The starting design is an antibody Fv modelled against a DUF222 domain-containing protein from Amycolatopsis, with both chains resting on a surface of helices and loops.

Target sequence: MTVQHHLIDDACAEVGERLAGEFAGWLSPAAVGHIVRAAARDLDGQIVPEALGEMLHRLAGFRIARLVGATHGTYQPSRDHAWTP

Starting design: VH: QVQLVQSGAEVKKPGASVKVSCKASGYTFTEQEMNWMRQAPGQGLEWMGWILVDDGDPTYADKFQGRVTFTLDTSISTAYMELSRLRSDDTAVYYCARPPIGKRNRGDLMDIWGQGTLVTVSS VL: DVVMTQSPLSLPVTLGQPASISCRSSQSLLSNKGINYLHWYLQKPGQSPQLLIYLASKRFSGVPDRFSGSGSGTDFTLKISRVEAEDVGVYYCMQNYSEPHTFGQGTKLEIK

Structure prediction before any mutation:
Amino acid sequence: MTVQHHLIDDACAEVGERLAGEFAGWLSPAAVGHIVRAAARDLDGQIVPEALGEMLHRLAGFRIARLVGATHGTYQPSRDHAWTP
Amino acid sequence: QVQLVQSGAEVKKPGASVKVSCKASGYTFTEQEMNWMRQAPGQGLEWMGWILVDDGDPTYADKFQGRVTFTLDTSISTAYMELSRLRSDDTAVYYCARPPIGKRNRGDLMDIWGQGTLVTVSS
Amino acid sequence: DVVMTQSPLSLPVTLGQPASISCRSSQSLLSNKGINYLHWYLQKPGQSPQLLIYLASKRFSGVPDRFSGSGSGTDFTLKISRVEAEDVGVYYCMQNYSEPHTFGQGTKLEIK
Repeated sequence: MTVQHHLIDDACAEVGERLAGEFAGWLSPAAVGHIVRAAARDLDGQIVPEALGEMLHRLAGFRIARLVGATHGTYQPSRDHAWTP
Repeated sequence: QVQLVQSGAEVKKPGASVKVSCKASGYTFTEQEMNWMRQAPGQGLEWMGWILVDDGDPTYADKFQGRVTFTLDTSISTAYMELSRLRSDDTAVYYCARPPIGKRNRGDLMDIWGQGTLVTVSS
Repeated sequence: DVVMTQSPLSLPVTLGQPASISCRSSQSLLSNKGINYLHWYLQKPGQSPQLLIYLASKRFSGVPDRFSGSGSGTDFTLKISRVEAEDVGVYYCMQNYSEPHTFGQGTKLEIK
């Protein structure tokens, strides 16, 4: 129980820091952290621990990009976000 | 242009609840961020929390946890803040605020504010 | 919670003179990408707050260039090069680096 909790917290902190950097200037670190924690709750019990970081980054990144697009980009909230660096 | 128009002033007794509305105009209100603040008479601004996406969980500041609920009704472009078990120190002007639409590099800032709703709690 | 401390809390200024307002945070607001999540608002008498400066130093649209913001990490400054009558009101710094978002106590600027 304690080990599982630490793994989730560590993944959220690492993914949150990466995504805050990727979306710097678009969303605050507070907003990114909120979205990452929500994504982690949705993934809880759904994937193996070794895949958590990658899946968390993908899911939270998708949700953040959707929010940024709806607020500051294309007015198509139901359209899949495809972003290319 | 985008505007946030809030419901009118309210007078409540201690123990009651209040529900303040915040209606957006000038755009389609969908997957949008909405912040709630309050300002007691003669005091500074206080953040109460926010809702970031229409199907996500709101965040409430700790002092309001358990007493406040944020909801959205996207069909009428309206956000709501409900505060329960009111006390006299909940007397304040309540504001909704959101980031600009179509502006880049704002860091999810609150640049569009409602006009404020005075809630007075008195026995 | 991040505590935001402004000074002074009351700022009487002669028209045409400069003004300076300090804001200190209890923790760094500087991200690892070099961005400071510190913002300045002005609340004129009887009005809702309006955004002046975002990300420490960027002027919001329509804000006169006599307003400037500076600082990094935990120490920030708002400067008005020449105070005008329309600048009267209460100035707030605010951080959105971490939840909960927090405001400074406010600095009341008035013409003496």

All structures and changes in binding described here are computed predictions, not laboratory measurements. Antibody residues carry HC (heavy chain) or LC (light chain) and are numbered sequentially along each chain; residues without a prefix are the target's.

CDR-H2 lies against the target helix bearing A31 and H34, and HC D57 forms a salt bridge with R41. CDR-H3 follows the loop from G25 to S28, while the light chain meets S28, P29 and A30 and pairs LC E99 with R37. Each design is compared with the reference, the best so far, which is initially the starting design.

What does HC E31I do to a CDR-H1 glutamate that only grazes A70 and T71? It is predicted to be neutral. Isoleucine makes no lasting contact, so the glutamate's light touch probably contributes little.

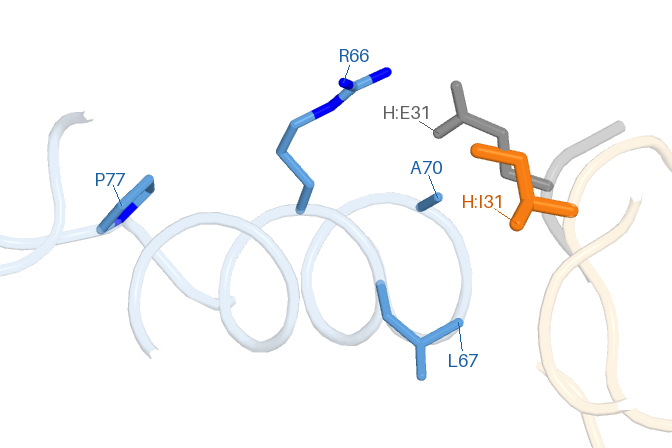
HC E31I near target L67 and A70, with the old side chain gray, the new one orange and target residues blue. Here and below, any dashes link polar atoms that lie close in one sampled model; only those that persist from model to model count as bonds in the text.

How does LC Y37M fare, given that this CDR-L1 tyrosine rests on S28 and P29? The mutation is expected to hurt. Methionine touches the same residues, and LC N32 gains a hydrogen bond to the E17 backbone, but a flexible chain may support the proline less well than a flat ring.

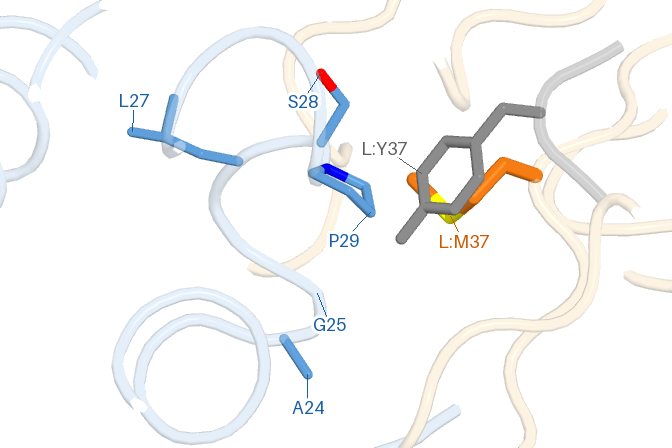
LC Y37M beside target S28 and P29.

Does HC T28V matter, at a CDR-H1 position with no stable hold on the target? The predicted effect is neutral. Valine is equally unengaged, so trading a hydroxyl for a methyl probably goes unnoticed at the interface.

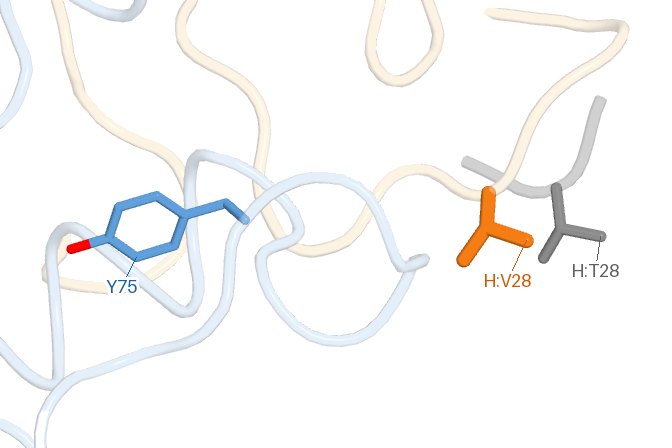
HC T28V with target Y75.

What about HC T28I, which puts a larger side chain in place of the same unengaged threonine? No change is expected. Even with the extra carbon, isoleucine finds no lasting partner.

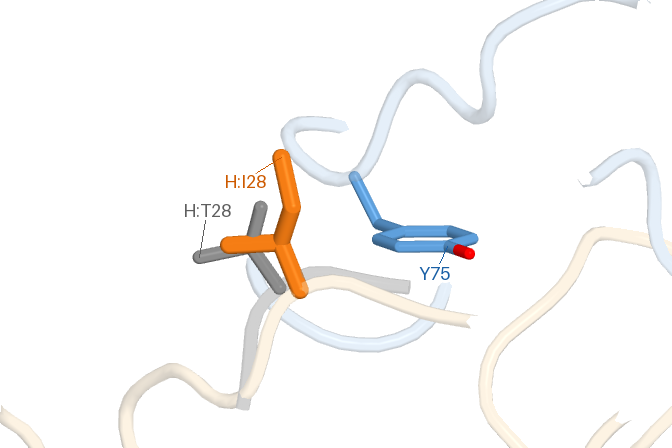
HC T28I with target Y75.

In CDR-H3, HC D108 lies against L27 and S28 and hydrogen-bonds to both the backbone and side chain of S28, so what follows from HC D108Y? The design is predicted to be neutral. Tyrosine gives up those bonds and leans on G25 and S28. LC N32 reaches E17, while LC K33 leaves A24 and LC Y37 leaves S28. The new packing may offset the losses.

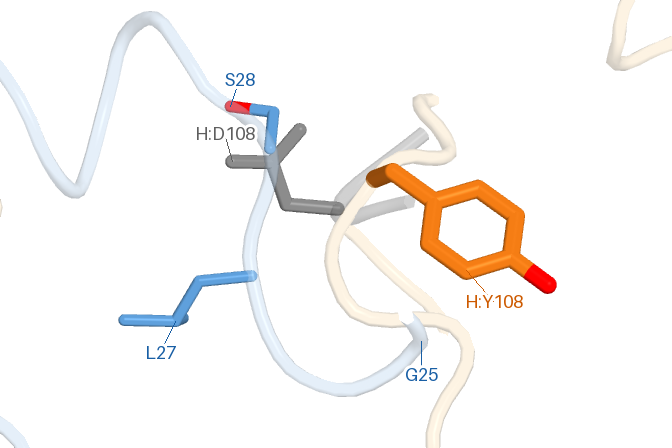
HC D108Y near target G25, L27 and S28, with the old binder superposed on the new pose.

What happens when HC G107V adds a side chain where glycine skims the loop from G25 to S28? It is expected neither to help nor to hurt. Valine meets G25 and makes a main-chain hydrogen bond with W26, but HC D108 loses L27, which may even out the trade.

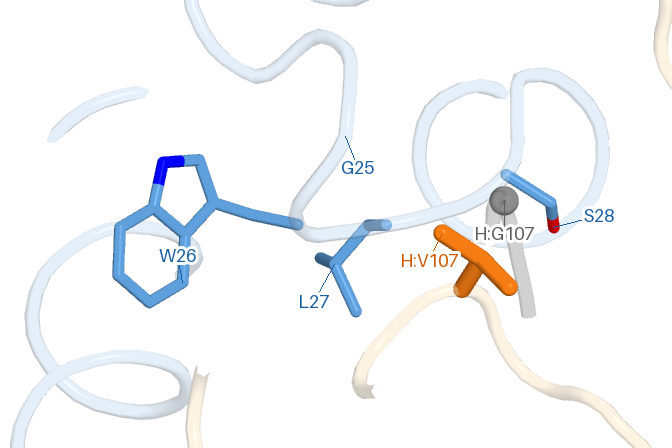
HC G107V along target G25, W26, L27 and S28.

How does the added charge of HC N105E play out, where asparagine brushes G25 and W26? The prediction is neutral. Glutamate touches them just as faintly, suggesting a peripheral side chain, and a new salt bridge between HC D54 and R66 brings no evident benefit.

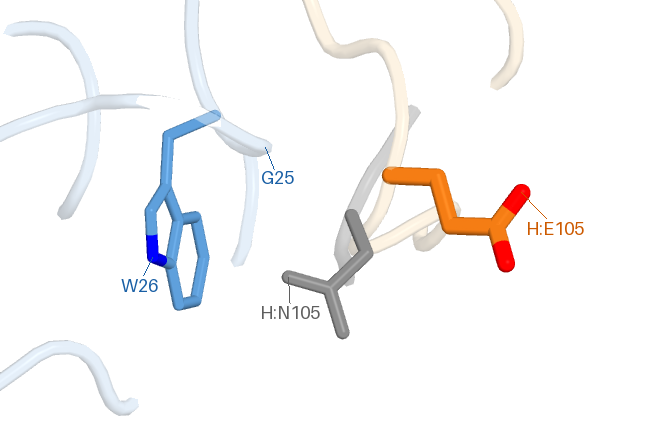
HC N105E near target G25 and W26.

What comes of HC I101V, which shortens a CDR-H3 residue in glancing contact with T71? Predicted binding stays about the same. Valine also grazes T71, and the salt bridge from HC D54 to R66 appears again. The missing carbon seems dispensable in this pose.

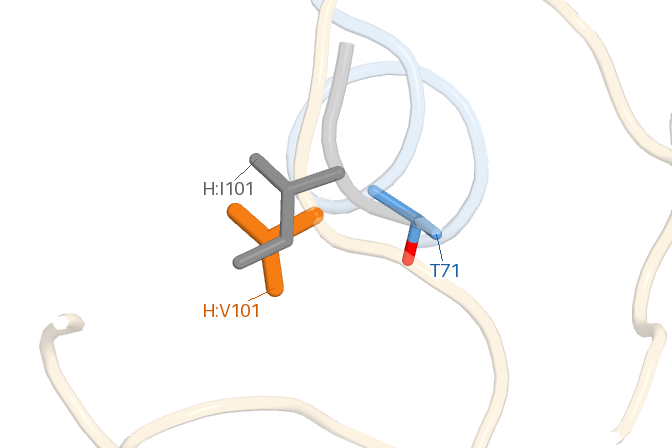
HC I101V near target T71.

What if LC Y37F removes only the hydroxyl from the ring resting on S28 and P29? This mutation is predicted to be neutral. Phenylalanine keeps both contacts, and LC N32 bonds to the E17 backbone, as it does in the methionine design. Together, these variants suggest that the ring matters and the hydroxyl is optional.

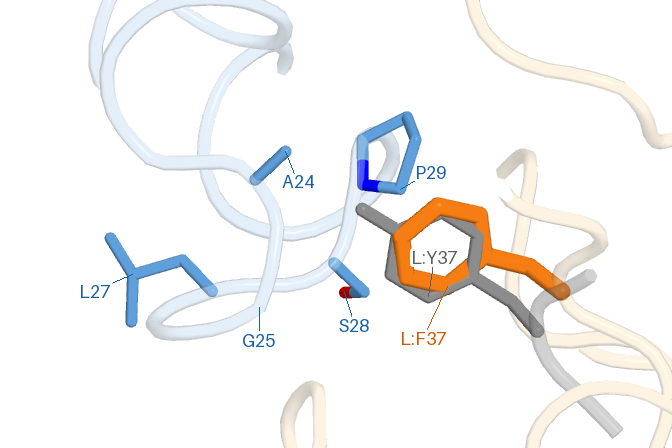
LC Y37F beside target S28 and P29.

In CDR-L3, LC N96 sits against S28, so how does LC N96M compare? It is predicted to be deleterious. The pose shifts, and methionine meets S28 through a hydrogen bond from its own backbone instead of through packing. The longer, nonpolar side chain may fit poorly beside this serine.

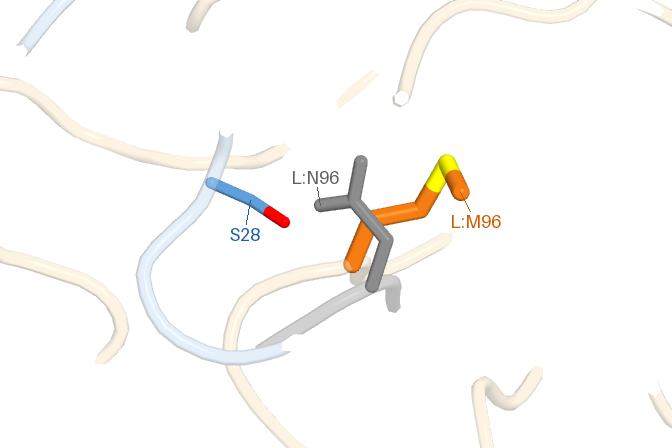
LC N96M beside target S28.

What is the effect of LC H101L, at a CDR-L3 histidine that scarcely reaches A30? It is expected to help, and this design becomes the reference. Leucine touches A30 no more firmly, so the contacts do not explain the gain. It may settle better within the antibody itself.

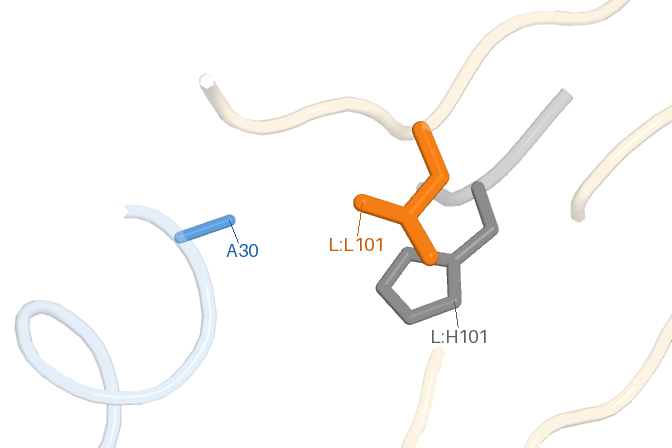
LC H101L near target A30.

With that leucine present, LC N96 both rests on S28 and bonds to it through its own backbone, so what does LC N96M do now? The mutation is predicted to be strongly deleterious. Methionine keeps the packing but loses the bond. Although HC I101 gains L27, HC R104 leaves W26, and HC D108 loses both L27 and its bond to the S28 backbone. Extra bulk here plausibly disturbs the neighboring CDR-H3.

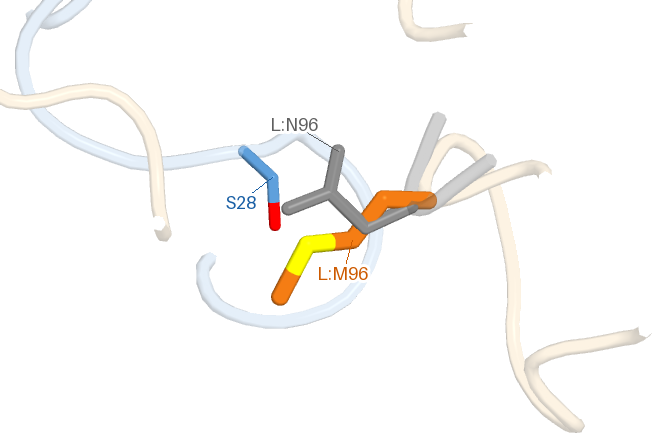
LC N96M and target S28.

What does HC E33F bring, replacing a CDR-H1 glutamate that has no consistent target partner? It is predicted to be beneficial and joins LC H101L in the reference. The pose shifts, phenylalanine lies against A31 and H34, and HC G107 gains a main-chain hydrogen bond with W26. An aromatic ring probably suits the alanine methyl and histidine ring better than a carboxylate does.

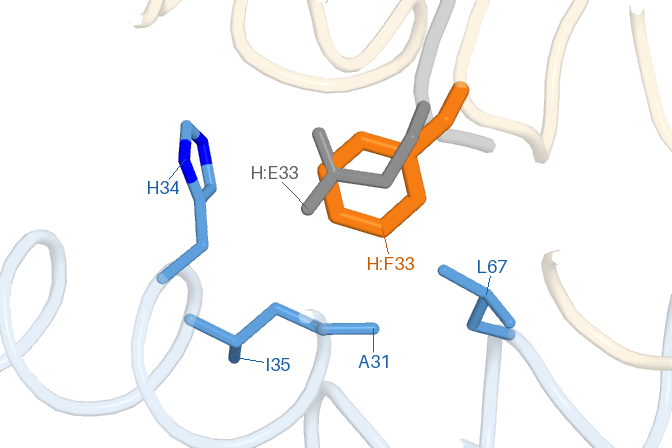
HC E33F near target A31, H34, I35 and L67.

In this reference HC I101 has no lasting contact, so does HC I101S change anything? Little difference is expected. Serine is also unengaged, though the pose moves: HC D57 gains a hydrogen bond to H34, HC P100 meets S78 and HC R104 meets D80, while HC G107 loses its bond with W26. These changes appear to balance.

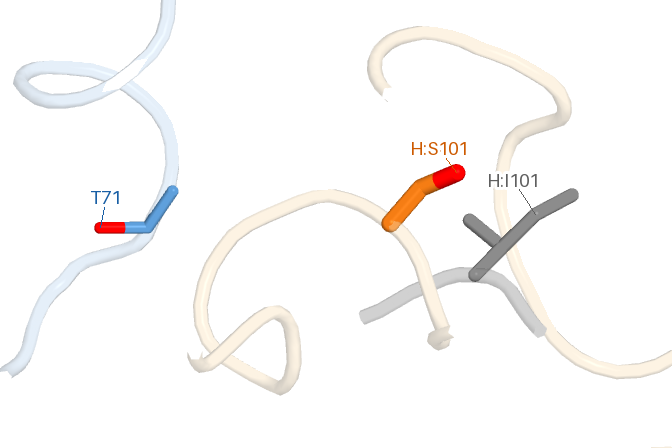
HC I101S near target T71.

What about HC P99A, at a CDR-H3 proline that does not steadily touch the target? The mutation is expected to help and is carried into the reference. Alanine makes no stable contact either, but the pose shifts. HC D54 reaches L67, HC D57 adds a hydrogen bond to H34 and HC I101 meets L27, while HC G107 loses its W26 bond and HC D108 leaves L27 and A31. The benefit is probably indirect, with the loop resettling once the proline's constraint is gone.

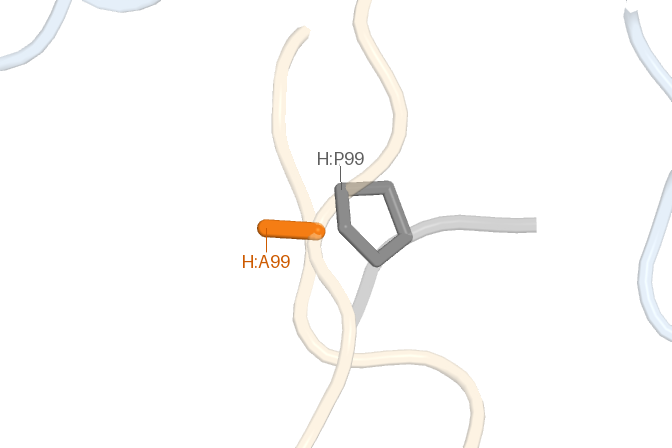
HC P99A, with the old binder superposed on the new pose and no target residue close enough to draw.

How does HC R104V fare, where arginine lies against W26? It is predicted to be neutral. Valine keeps that contact, suggesting that the tryptophan needs some surface to rest on more than it needs a positive charge.

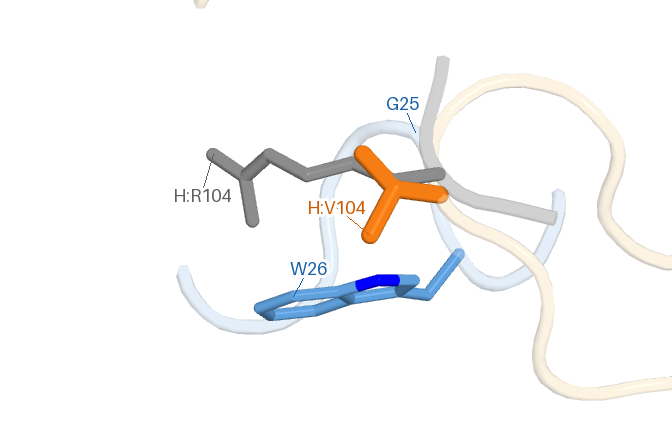
HC R104V beside target G25 and W26.

HC I101 now nestles against L27 and L67 and bonds through its backbone to T71, so what does HC I101D do? It is expected to hurt. Aspartate trades those contacts for one with Y75, HC D54 leaves L67, and HC R106 loses its main-chain bond with G25. A charge is probably unwelcome between two leucines, although the neutral valine and serine designs show that isoleucine is dispensable in poses where it is less engaged.

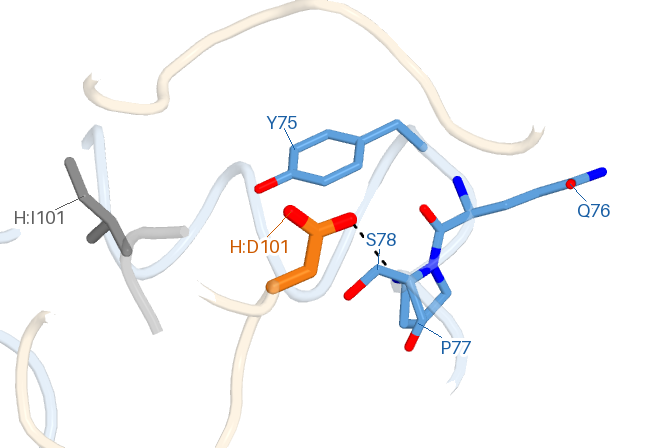
HC I101D near target Y75, Q76, P77 and S78, with the old binder superposed on the new pose.

The best design overall is LC H101L + HC E33F + HC P99A. It is predicted to bind far better than the starting design, and its interface is modelled with confidence.

Final design: VH: QVQLVQSGAEVKKPGASVKVSCKASGYTFTEQFMNWMRQAPGQGLEWMGWILVDDGDPTYADKFQGRVTFTLDTSISTAYMELSRLRSDDTAVYYCARAPIGKRNRGDLMDIWGQGTLVTVSS VL: DVVMTQSPLSLPVTLGQPASISCRSSQSLLSNKGINYLHWYLQKPGQSPQLLIYLASKRFSGVPDRFSGSGSGTDFTLKISRVEAEDVGVYYCMQNYSEPLTFGQGTKLEIK

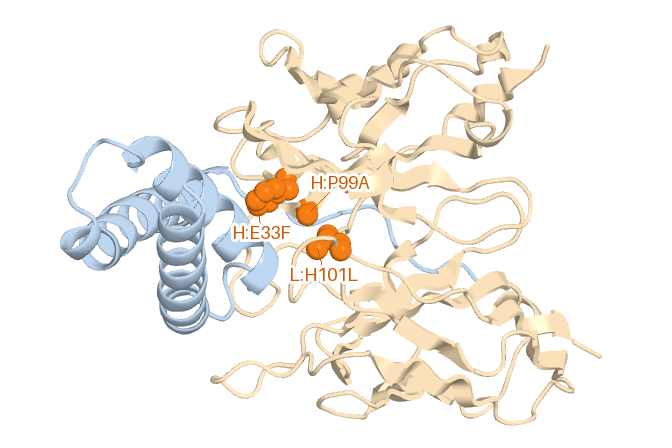
The final complex, with the target pale blue, the binder pale orange and side chains that differ from the start as orange spheres.

The predictions favor a binder that covers A30, A31 and H34 with aromatic side chains, here HC F33 and HC W50. In the final model, acidic HC D57 and LC E99 flank them, each bonding to H34 and pairing with R41 and R37 respectively, while the CDR-H3 backbone holds G25. Around S28 and P29, the favored choices are a ring at LC 37 and a compact, polar asparagine at LC 96. Leucine at LC 101 and alanine at HC 99 are preferred despite little direct contact, and the resulting pose appears to suit a hydrophobic HC 101 against L27 and L67. HC positions 28, 31, 104, 105, 107 and 108 tolerate the mutations tried without gaining from them. The predictions argue against methionine at LC 37 or LC 96, and against aspartate at HC 101.